The binder covers a patch of a DUF1659 domain-containing protein from Clostridium chauvoei where a largely hydrophobic helix face lies beside an exposed strand and the loop that follows it.

Target sequence: MAATSELVKNSLKLSYLVGEKKTKTQSFKNIAESATDDQLVELSDGIEKLLAHSVETVRKEQIFKISKGI

Starting nanobody: QVQLVESGGGLVQAGGSLRLSCAASGRTDRLIATGWFRQAQGKEREFVATITSFGGITYYTNSVKGRFTISRDDATNTVYLQMNSLKPEDTAIYYCAAATLGYEFDPLDPNSYNYWGQGTQVTVSS

Backbone model:
Amino acid sequence: MAATSELVKNSLKLSYLVGEKKTKTQSFKNIAESATDDQLVELSDGIEKLLAHSVETVRKEQIFKISKGI
Amino acid sequence: QVQLVESGGGLVQAGGSLRLSCAASGRTDRLIATGWFRQAQGKEREFVATITSFGGITYYTNSVKGRFTISRDDATNTVYLQMNSLKPEDTAIYYCAAATLGYEFDPLDPNSYNYWGQGTQVTVSS
Repeated sequence: MAATSELVKNSLKLSYLVGEKKTKTQSFKNIAESATDDQLVELSDGIEKLLAHSVETVRKEQIFKISKGI
Repeated sequence: QVQLVESGGGLVQAGGSLRLSCAASGRTDRLIATGWFRQAQGKEREFVATITSFGGITYYTNSVKGRFTISRDDATNTVYLQMNSLKPEDTAIYYCAAATLGYEFDPLDPNSYNYWGQGTQVTVSS
């Protein structure tokens, strides 16, 4: 049996500057595995309008569990 | 300052379909997500489905994937839950919930949601 990989955490992180040198992060947990990068950018753009600050980076953070085949 | 009104609940035989609606009014321009939770008698409220206000990203609990579809109509500020292939275990009070921006959003966590409707009963008979 082949080894398998399972996505166990999928987060979107939007970073923006507050003040001159301080960065804050808006986090979205459990982002759907089917979400496309275009959808994530659209989400980020909508959130940016709600913030008083420009978003500097948009990151996906993914953690996979690797299991040996049996 | 957001009001959520659910509709579309009722009694249906197993295998049937229902469509729930959640109409949002008030200051809806700051919502980031709207979704559905359900609570069966004697159980804790559990996540069902959510859709983001931007990007149209959808989330489903595993037991409803392939049977339920969440959608959003921006023109009417209404979120729908199409429930197909209904089973007796889907019997519950269904609550609409909406979230505003915070440091962290977890669509599965009821504590991430700021506004709640009064609920609509869905009963699935065998």

Every structure and outcome here is a model prediction, and experiments might show otherwise. Numbering is sequential along each chain, without an antibody scheme. The binder's CDR1 and CDR2 lie mainly against the helix, while CDR3 follows the strand. Replacements are always in the binder, and each candidate is compared with the reference, the best design so far.

## Positions 54, 102 and 103

Would ordering F54V/G102Y/Y103N give us a better binder? No, a far worse one is predicted. In CDR2, Phe54 covers the target's Leu43, Gly46, Ile47 and Leu50; valine touches Glu42 but misses the last two. Both new CDR3 residues keep their backbone hydrogen bonds, so lost hydrophobic cover is the likeliest cause.

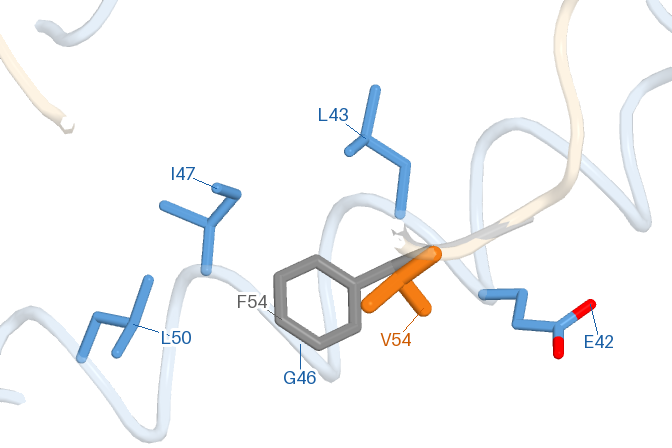
F54V beside target Glu42, Leu43, Gly46, Ile47 and Leu50, with the old side chain gray, the new one orange and the target blue. Each close-up shows one of several predicted models, with close polar atoms joined by dashes; a bond that most other predictions lack is treated as absent in the text.

## Positions 30 and 102

What does R30I/G102R do to affinity? It raises it, in the model. Yet Ile30 in CDR1 gives up a hydrogen bond to the target's Leu50 backbone, and Arg102 only grazes Gln26, to which glycine was bonded. These contacts do not explain the gain. Both replacements enter the reference.

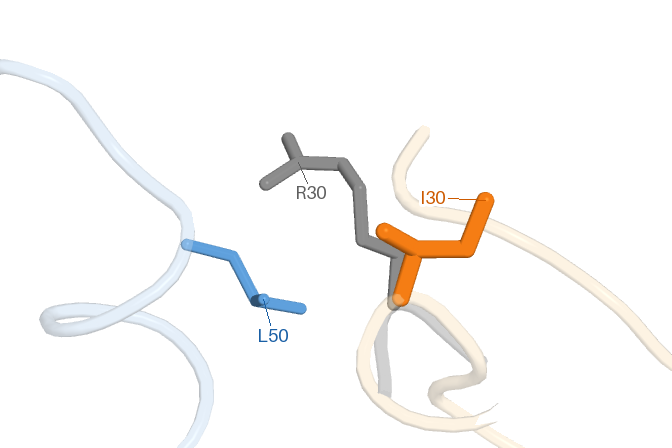
R30I beside target Leu50.

## Positions 57, 102 and 105

Briefly, I57V/R102Y/F105L and binding? Predicted binding is impaired. Ile57 in CDR2 rests on the target's Ala35, Gln39 and Leu43, whereas valine reaches only Ala35. Tyr102 makes a backbone bond to Gln26, and Leu105 preserves phenylalanine's contacts, so suspicion falls on the shorter side chain at 57.

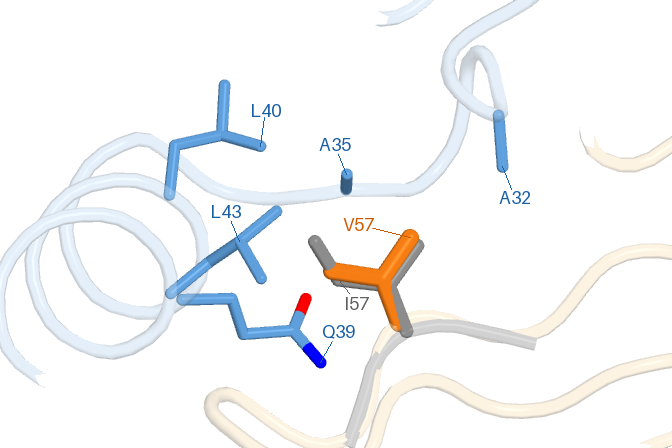
I57V with target Ala32, Ala35, Gln39, Leu40 and Leu43.

## Positions 103 and 108

Could you say whether Y103S/L108I is favourable? It is computed to be neutral. Ser103 pairs with the target's Ser27 backbone to backbone, as tyrosine does, and such pairing needs no aromatic ring. Ile108 loosens its contact with the target's Asn30 at no evident cost.

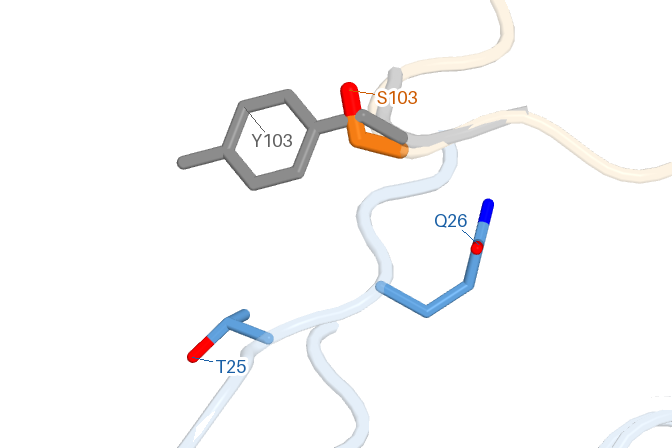
Y103S near target Thr25 and Gln26.

## Positions 55 and 108

Is G55A/L108P harmful or helpful? Harmful, the model suggests. Ala55 nestles against the target's Gln39, Glu42 and Leu43, but the backbone bonds from binder positions 55 and 56 to Gln39 disappear. Glycine may permit a turn that alanine strains. Pro108 still touches the target's Asn30, though neighbouring Pro107 no longer does.

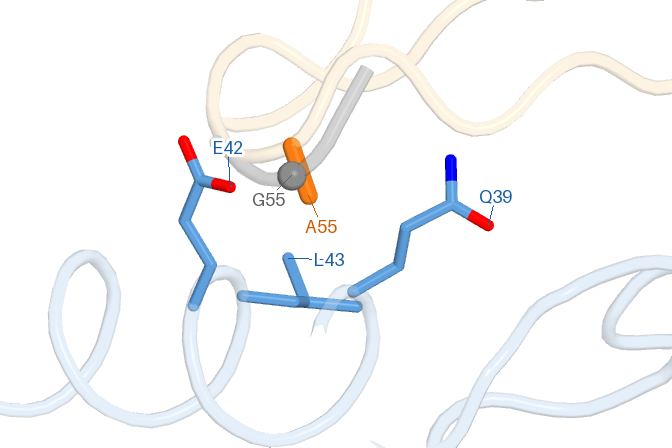
G55A with target Gln39, Glu42 and Leu43.

## Position 59

What is the verdict on Y59T? Favourable: predicted binding improves. Tyr59 leans on the target's Asn30, Ile31 and Ala32, while threonine just brushes Asn30 and Ala32. The binder's Thr52 now meets Leu43, so removing the ring may let CDR2 settle against the helix. Thr59 is carried forward.

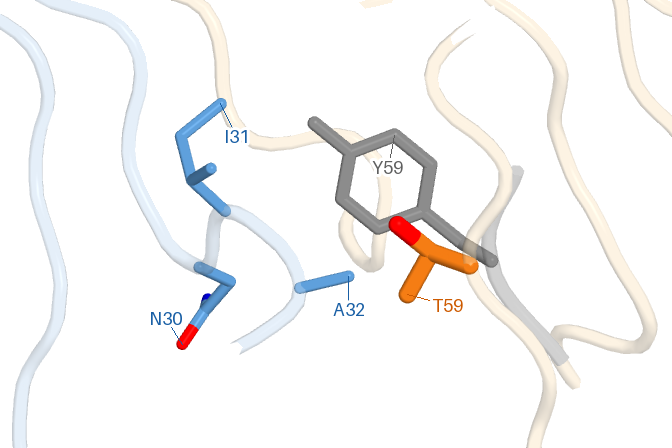
Y59T beside target Asn30, Ile31 and Ala32.

## Positions 29 and 103

Would D29S/Y103D buy us a better binder? No, an equivalent one is expected. Binder position 29 only skims the target's Leu50 either way. Asp103 trades tyrosine's contacts with the target's Lys24 for a hydrogen bond to Gln26 and keeps the Ser27 pairing. The reference stands.

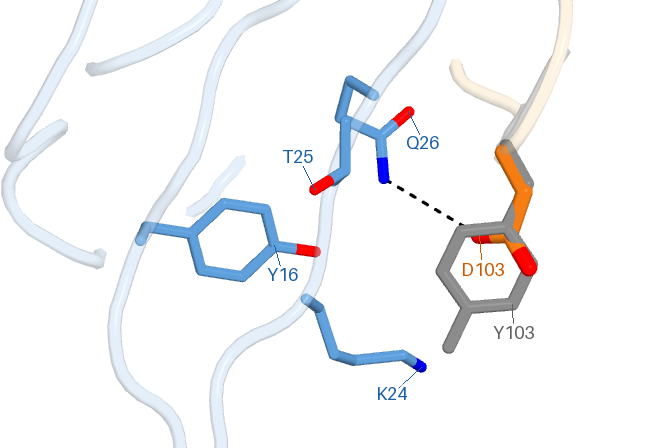
Y103D with target Tyr16, Lys24, Thr25 and Gln26.

## Positions 54, 57 and 103

Can you tell what F54S/I57H/Y103N does to affinity? It lowers predicted affinity sharply. Ser54 retains only Leu43 on the target's helix. His57 leaves Gln39, Leu40 and Leu43 for Ile31 and Ala32, and the binder's Gly55 loses its bond to Gln39. Asn103 keeps the strand pairing, which points to the two hydrophobic anchors turned polar.

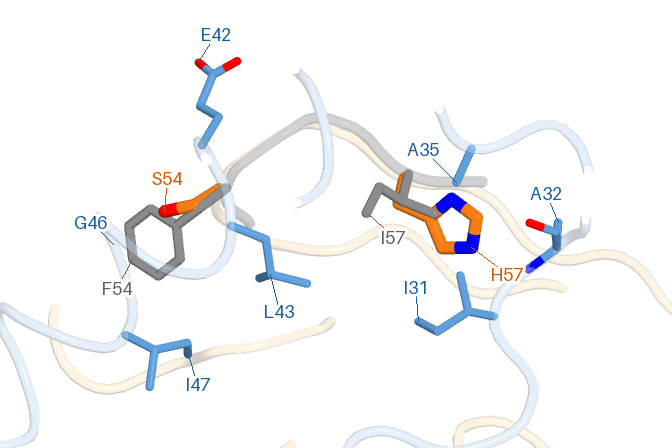
I57H and F54S with target Ile31, Ala32, Ala35, Glu42, Leu43, Gly46 and Ile47.

## Positions 32, 102 and 104

I32V/R102P/E104S and binding? Impaired, by prediction. Val32 keeps the target's Ile47 but loses Phe28, and Ser104 hardly reaches Ser27 and Lys29, on which glutamate rests. Pro102 stays marginal to Gln26, while the binder's Phe54 and Leu101 both leave Leu50. Packing thins in several places, and no single replacement can be blamed.

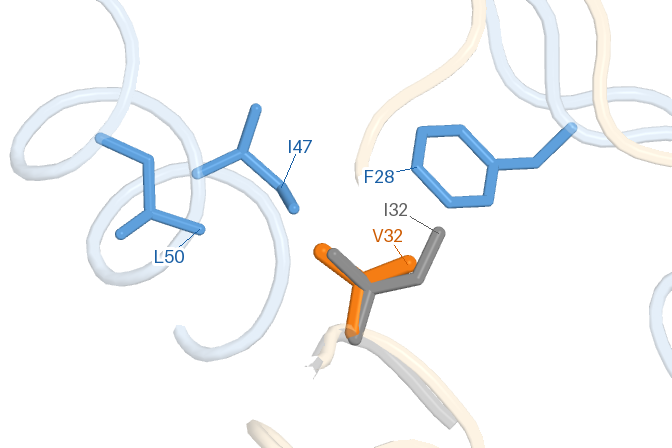
I32V with target Phe28, Ile47 and Leu50.

## Positions 30 and 108

May I ask whether I30R/L108Y is a favourable change? Neither favourable nor harmful, the model says. Arg30, like isoleucine, scarcely meets the target's Leu50, and Tyr108 lies on Asn30 as leucine does. Both binder positions appear peripheral and tolerant.

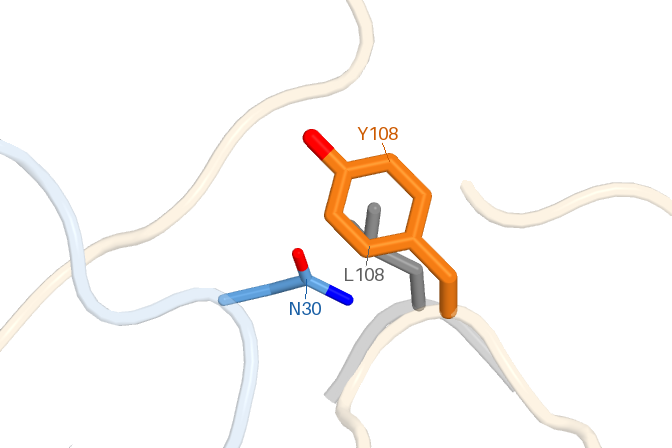
L108Y beside target Asn30.

## Position 57

Does I57Y harm or help? It harms predicted binding greatly. Tyrosine abandons the target's Gln39, Leu40 and Leu43 and, like histidine, turns toward Ile31 and Ala32, bonding to the latter's backbone. This replacement acts alone, and it suggests that a new hydrogen bond cannot repay the loss of isoleucine's fit against the helix.

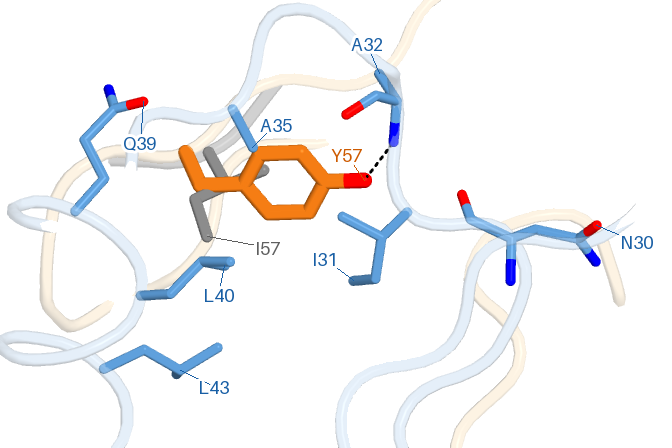
I57Y with target Asn30, Ile31, Ala32, Ala35, Gln39, Leu40 and Leu43.

## Positions 52, 101 and 103

And the verdict on T52F/L101R/Y103D? Favourable, with stronger modelled binding. Thr52 touches only the target's Leu43, but phenylalanine spans Phe28, Ile31 and Leu43, plausibly filling a hydrophobic space between strand and helix. Arg101 gives up Ile47 and Leu50, keeps Leu51 and hydrogen-bonds to Gln26. Asp103 leaves Lys24 and adds a backbone bond to Gln26, while the binder's Glu104 forms a salt bridge with Lys29. The credit cannot be divided, and all three join the reference.

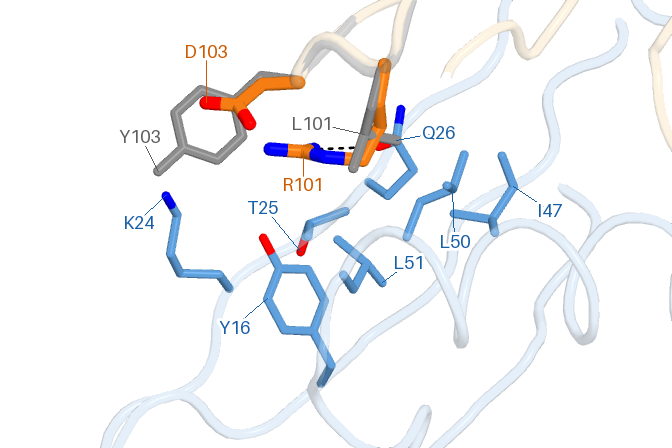
L101R and Y103D with target Tyr16, Lys24, Thr25, Gln26, Ile47, Leu50 and Leu51.

## Position 54

Would ordering F54M improve on what we have? No, the prediction is an equivalent binder. Methionine covers the target's Leu43, Gly46 and Ile47 just as phenylalanine does, so a long nonpolar side chain seems enough. The binder's Gly56 loses its bond to Gln39 and Arg101 gains Ile47, with no net effect.

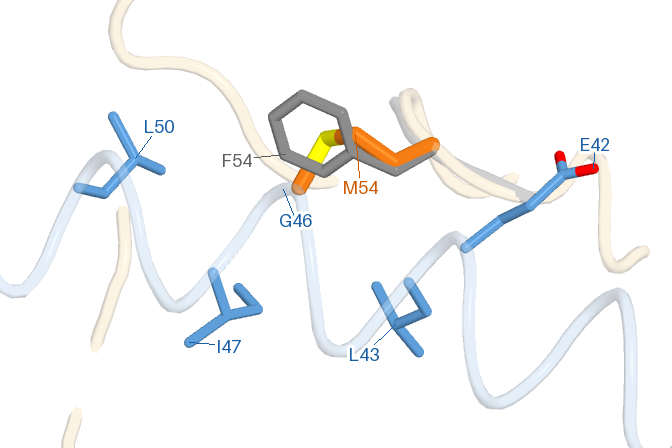
F54M with target Glu42, Leu43, Gly46, Ile47 and Leu50.

## Position 102

What does R102N do to affinity? It leaves computed affinity about unchanged. In this reference, position 102 bonds to the target's Gln26 through its backbone, and asparagine does likewise. Arginine's charge therefore looks dispensable.

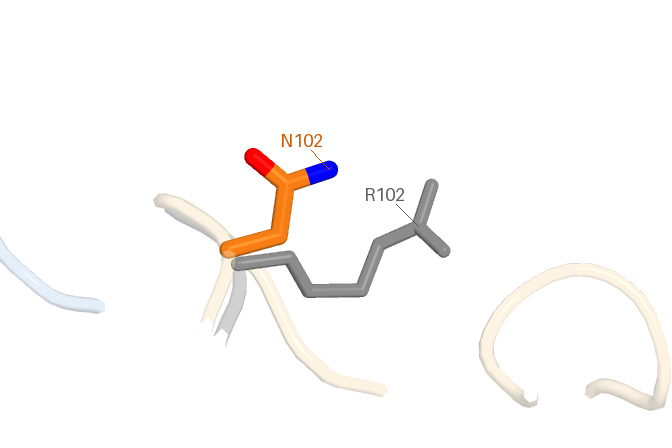
R102N, with no target residue near enough to be drawn.

## Positions 55 and 57

Briefly, G55Y/I57L and binding? The model has it weakening. Tyr55 lies on the target's Gln39 and Glu42, but, as with alanine, both backbone bonds to Gln39 vanish. Leu57 keeps Ala35 and gains Ile31 while losing Gln39, Leu40 and Leu43. Either change could be responsible, though shape seems to matter at 57 as well as hydrophobicity.

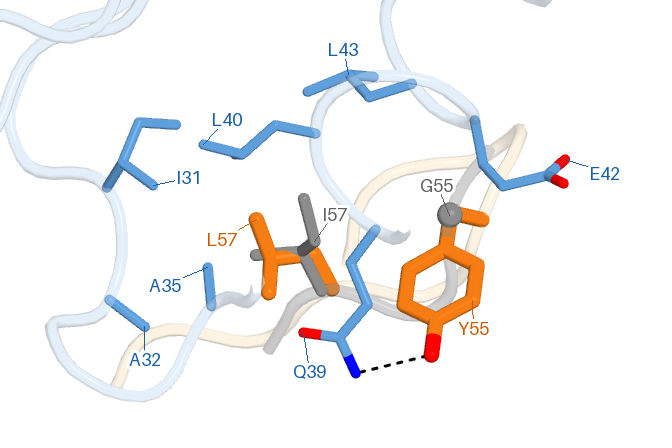
I57L and G55Y with target Ile31, Ala32, Ala35, Gln39, Leu40, Glu42 and Leu43.

## Positions 30, 105 and 106

Would you call I30V/F105S/D106G favourable? No, it is predicted to be strongly unfavourable. The candidate cannot be placed reliably on the target, so its contacts are unknown. In the reference, Ile30 is peripheral, but Phe105 rests on the target's Phe28 and pairs with Ser27 and Lys29, while Asp106 touches Lys29 and bonds to Asn30. Stripping those two side chains probably unseats CDR3.

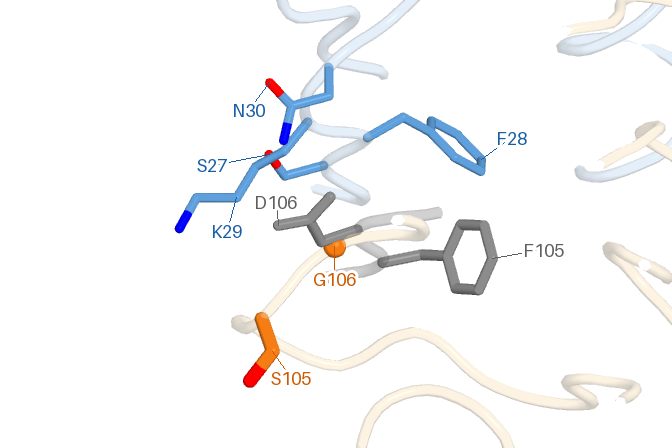
F105S and D106G laid onto the reference's pose, with target Ser27, Phe28, Lys29 and Asn30.

## Positions 52 and 54

Is F52L/F54L harmful or helpful? Harmful, going by the prediction. Leu54 keeps phenylalanine's helix contacts, but Leu52 holds only the target's Leu43, losing Phe28 and Ile31. The binder's Ile32, Gly56 and Ile57 each shed a helix contact too. The ring at 52 seems the greater loss, though this pair cannot prove it.

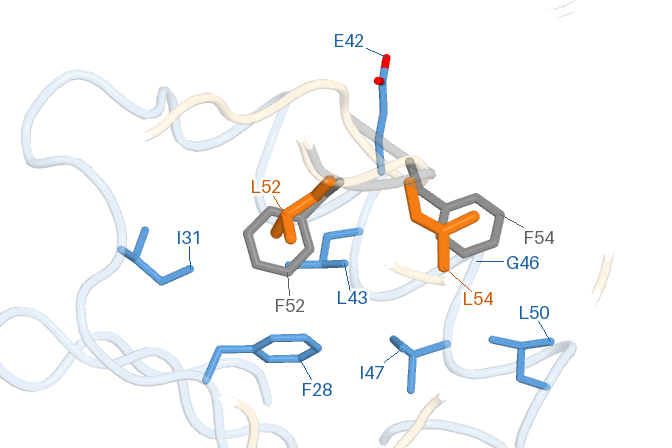
F54L and F52L with target Phe28, Ile31, Glu42, Leu43, Gly46, Ile47 and Leu50.

## Positions 105, 106 and 108

What is the verdict on F105W/D106E/L108F? Unfavourable, with weaker binding expected. All three larger residues keep their predecessors' contacts along the target's Ser27 to Asn30. Elsewhere, the binder's Gly56 and Asp103 lose backbone bonds to Gln39 and Gln26, and Glu104 leaves Ser27. Extra bulk may shift the fit.

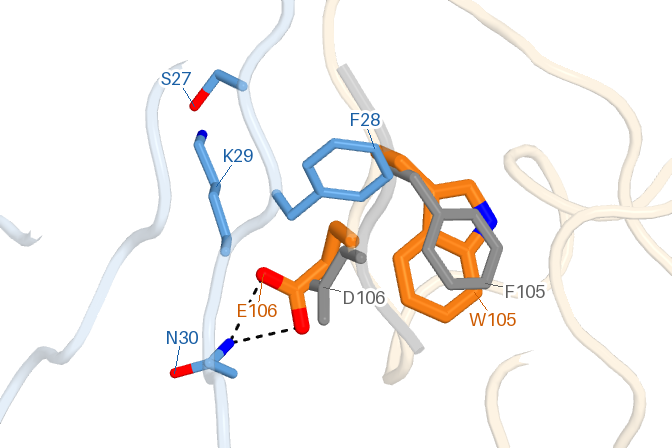
F105W and D106E with target Ser27, Phe28, Lys29 and Asn30.

## Position 106

Would ordering D106F give us a better binder? No, a worse one is predicted. Phenylalanine still lies against the target's Lys29 but cannot hydrogen-bond to Asn30, and the binder's Asp103 loses its backbone bond to Gln26. A new bond from Thr59 to the Asn30 backbone evidently does not compensate. This spot beside a lysine seems to suit a small, acidic residue.

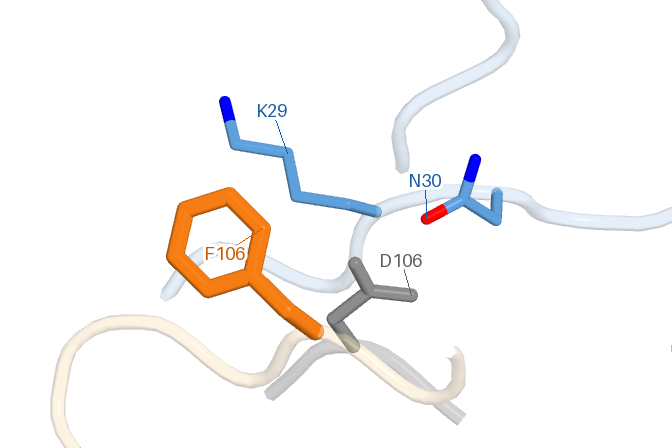
D106F beside target Lys29 and Asn30.

## What the target wants

The best design overall carries R30I/T52F/Y59T/L101R/G102R/Y103D. It is predicted to bind far better than the starting nanobody, with a confidently modelled interface.

Final sequence: QVQLVESGGGLVQAGGSLRLSCAASGRTDILIATGWFRQAQGKEREFVATIFSFGGITTYTNSVKGRFTISRDDATNTVYLQMNSLKPEDTAIYYCAAATRRDEFDPLDPNSYNYWGQGTQVTVSS

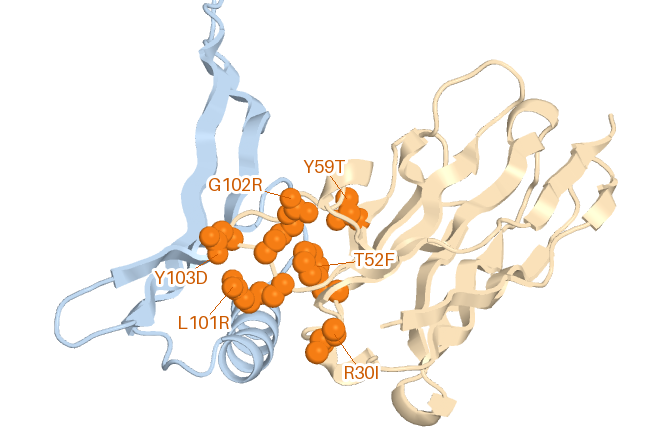
The whole final complex, with the target pale blue, the binder pale orange and side chains that differ from the start as orange spheres.

On the helix side, the predictions favor hydrophobic cover from the binder: phenylalanine at 52 reaching the target's Phe28, Ile31 and Leu43, phenylalanine or methionine at 54, and isoleucine at 32 and especially 57. They favor glycines at 55 and 56, bonded to the target's Gln39, and threonine over tyrosine at 59.

Along the strand, they favor CDR3 backbone bonds to the target's Gln26, Ser27 and Lys29, supported by the binder's Arg101, Glu104, Phe105 and Asp106. Binder positions 29, 30, 102, 103 and 108 accept some variety. The changes to avoid, judging mostly from combined replacements, are small residues at 54, any side chain at 55, residues at 57 that leave the helix, and either stripping or enlarging the pair at 105 and 106.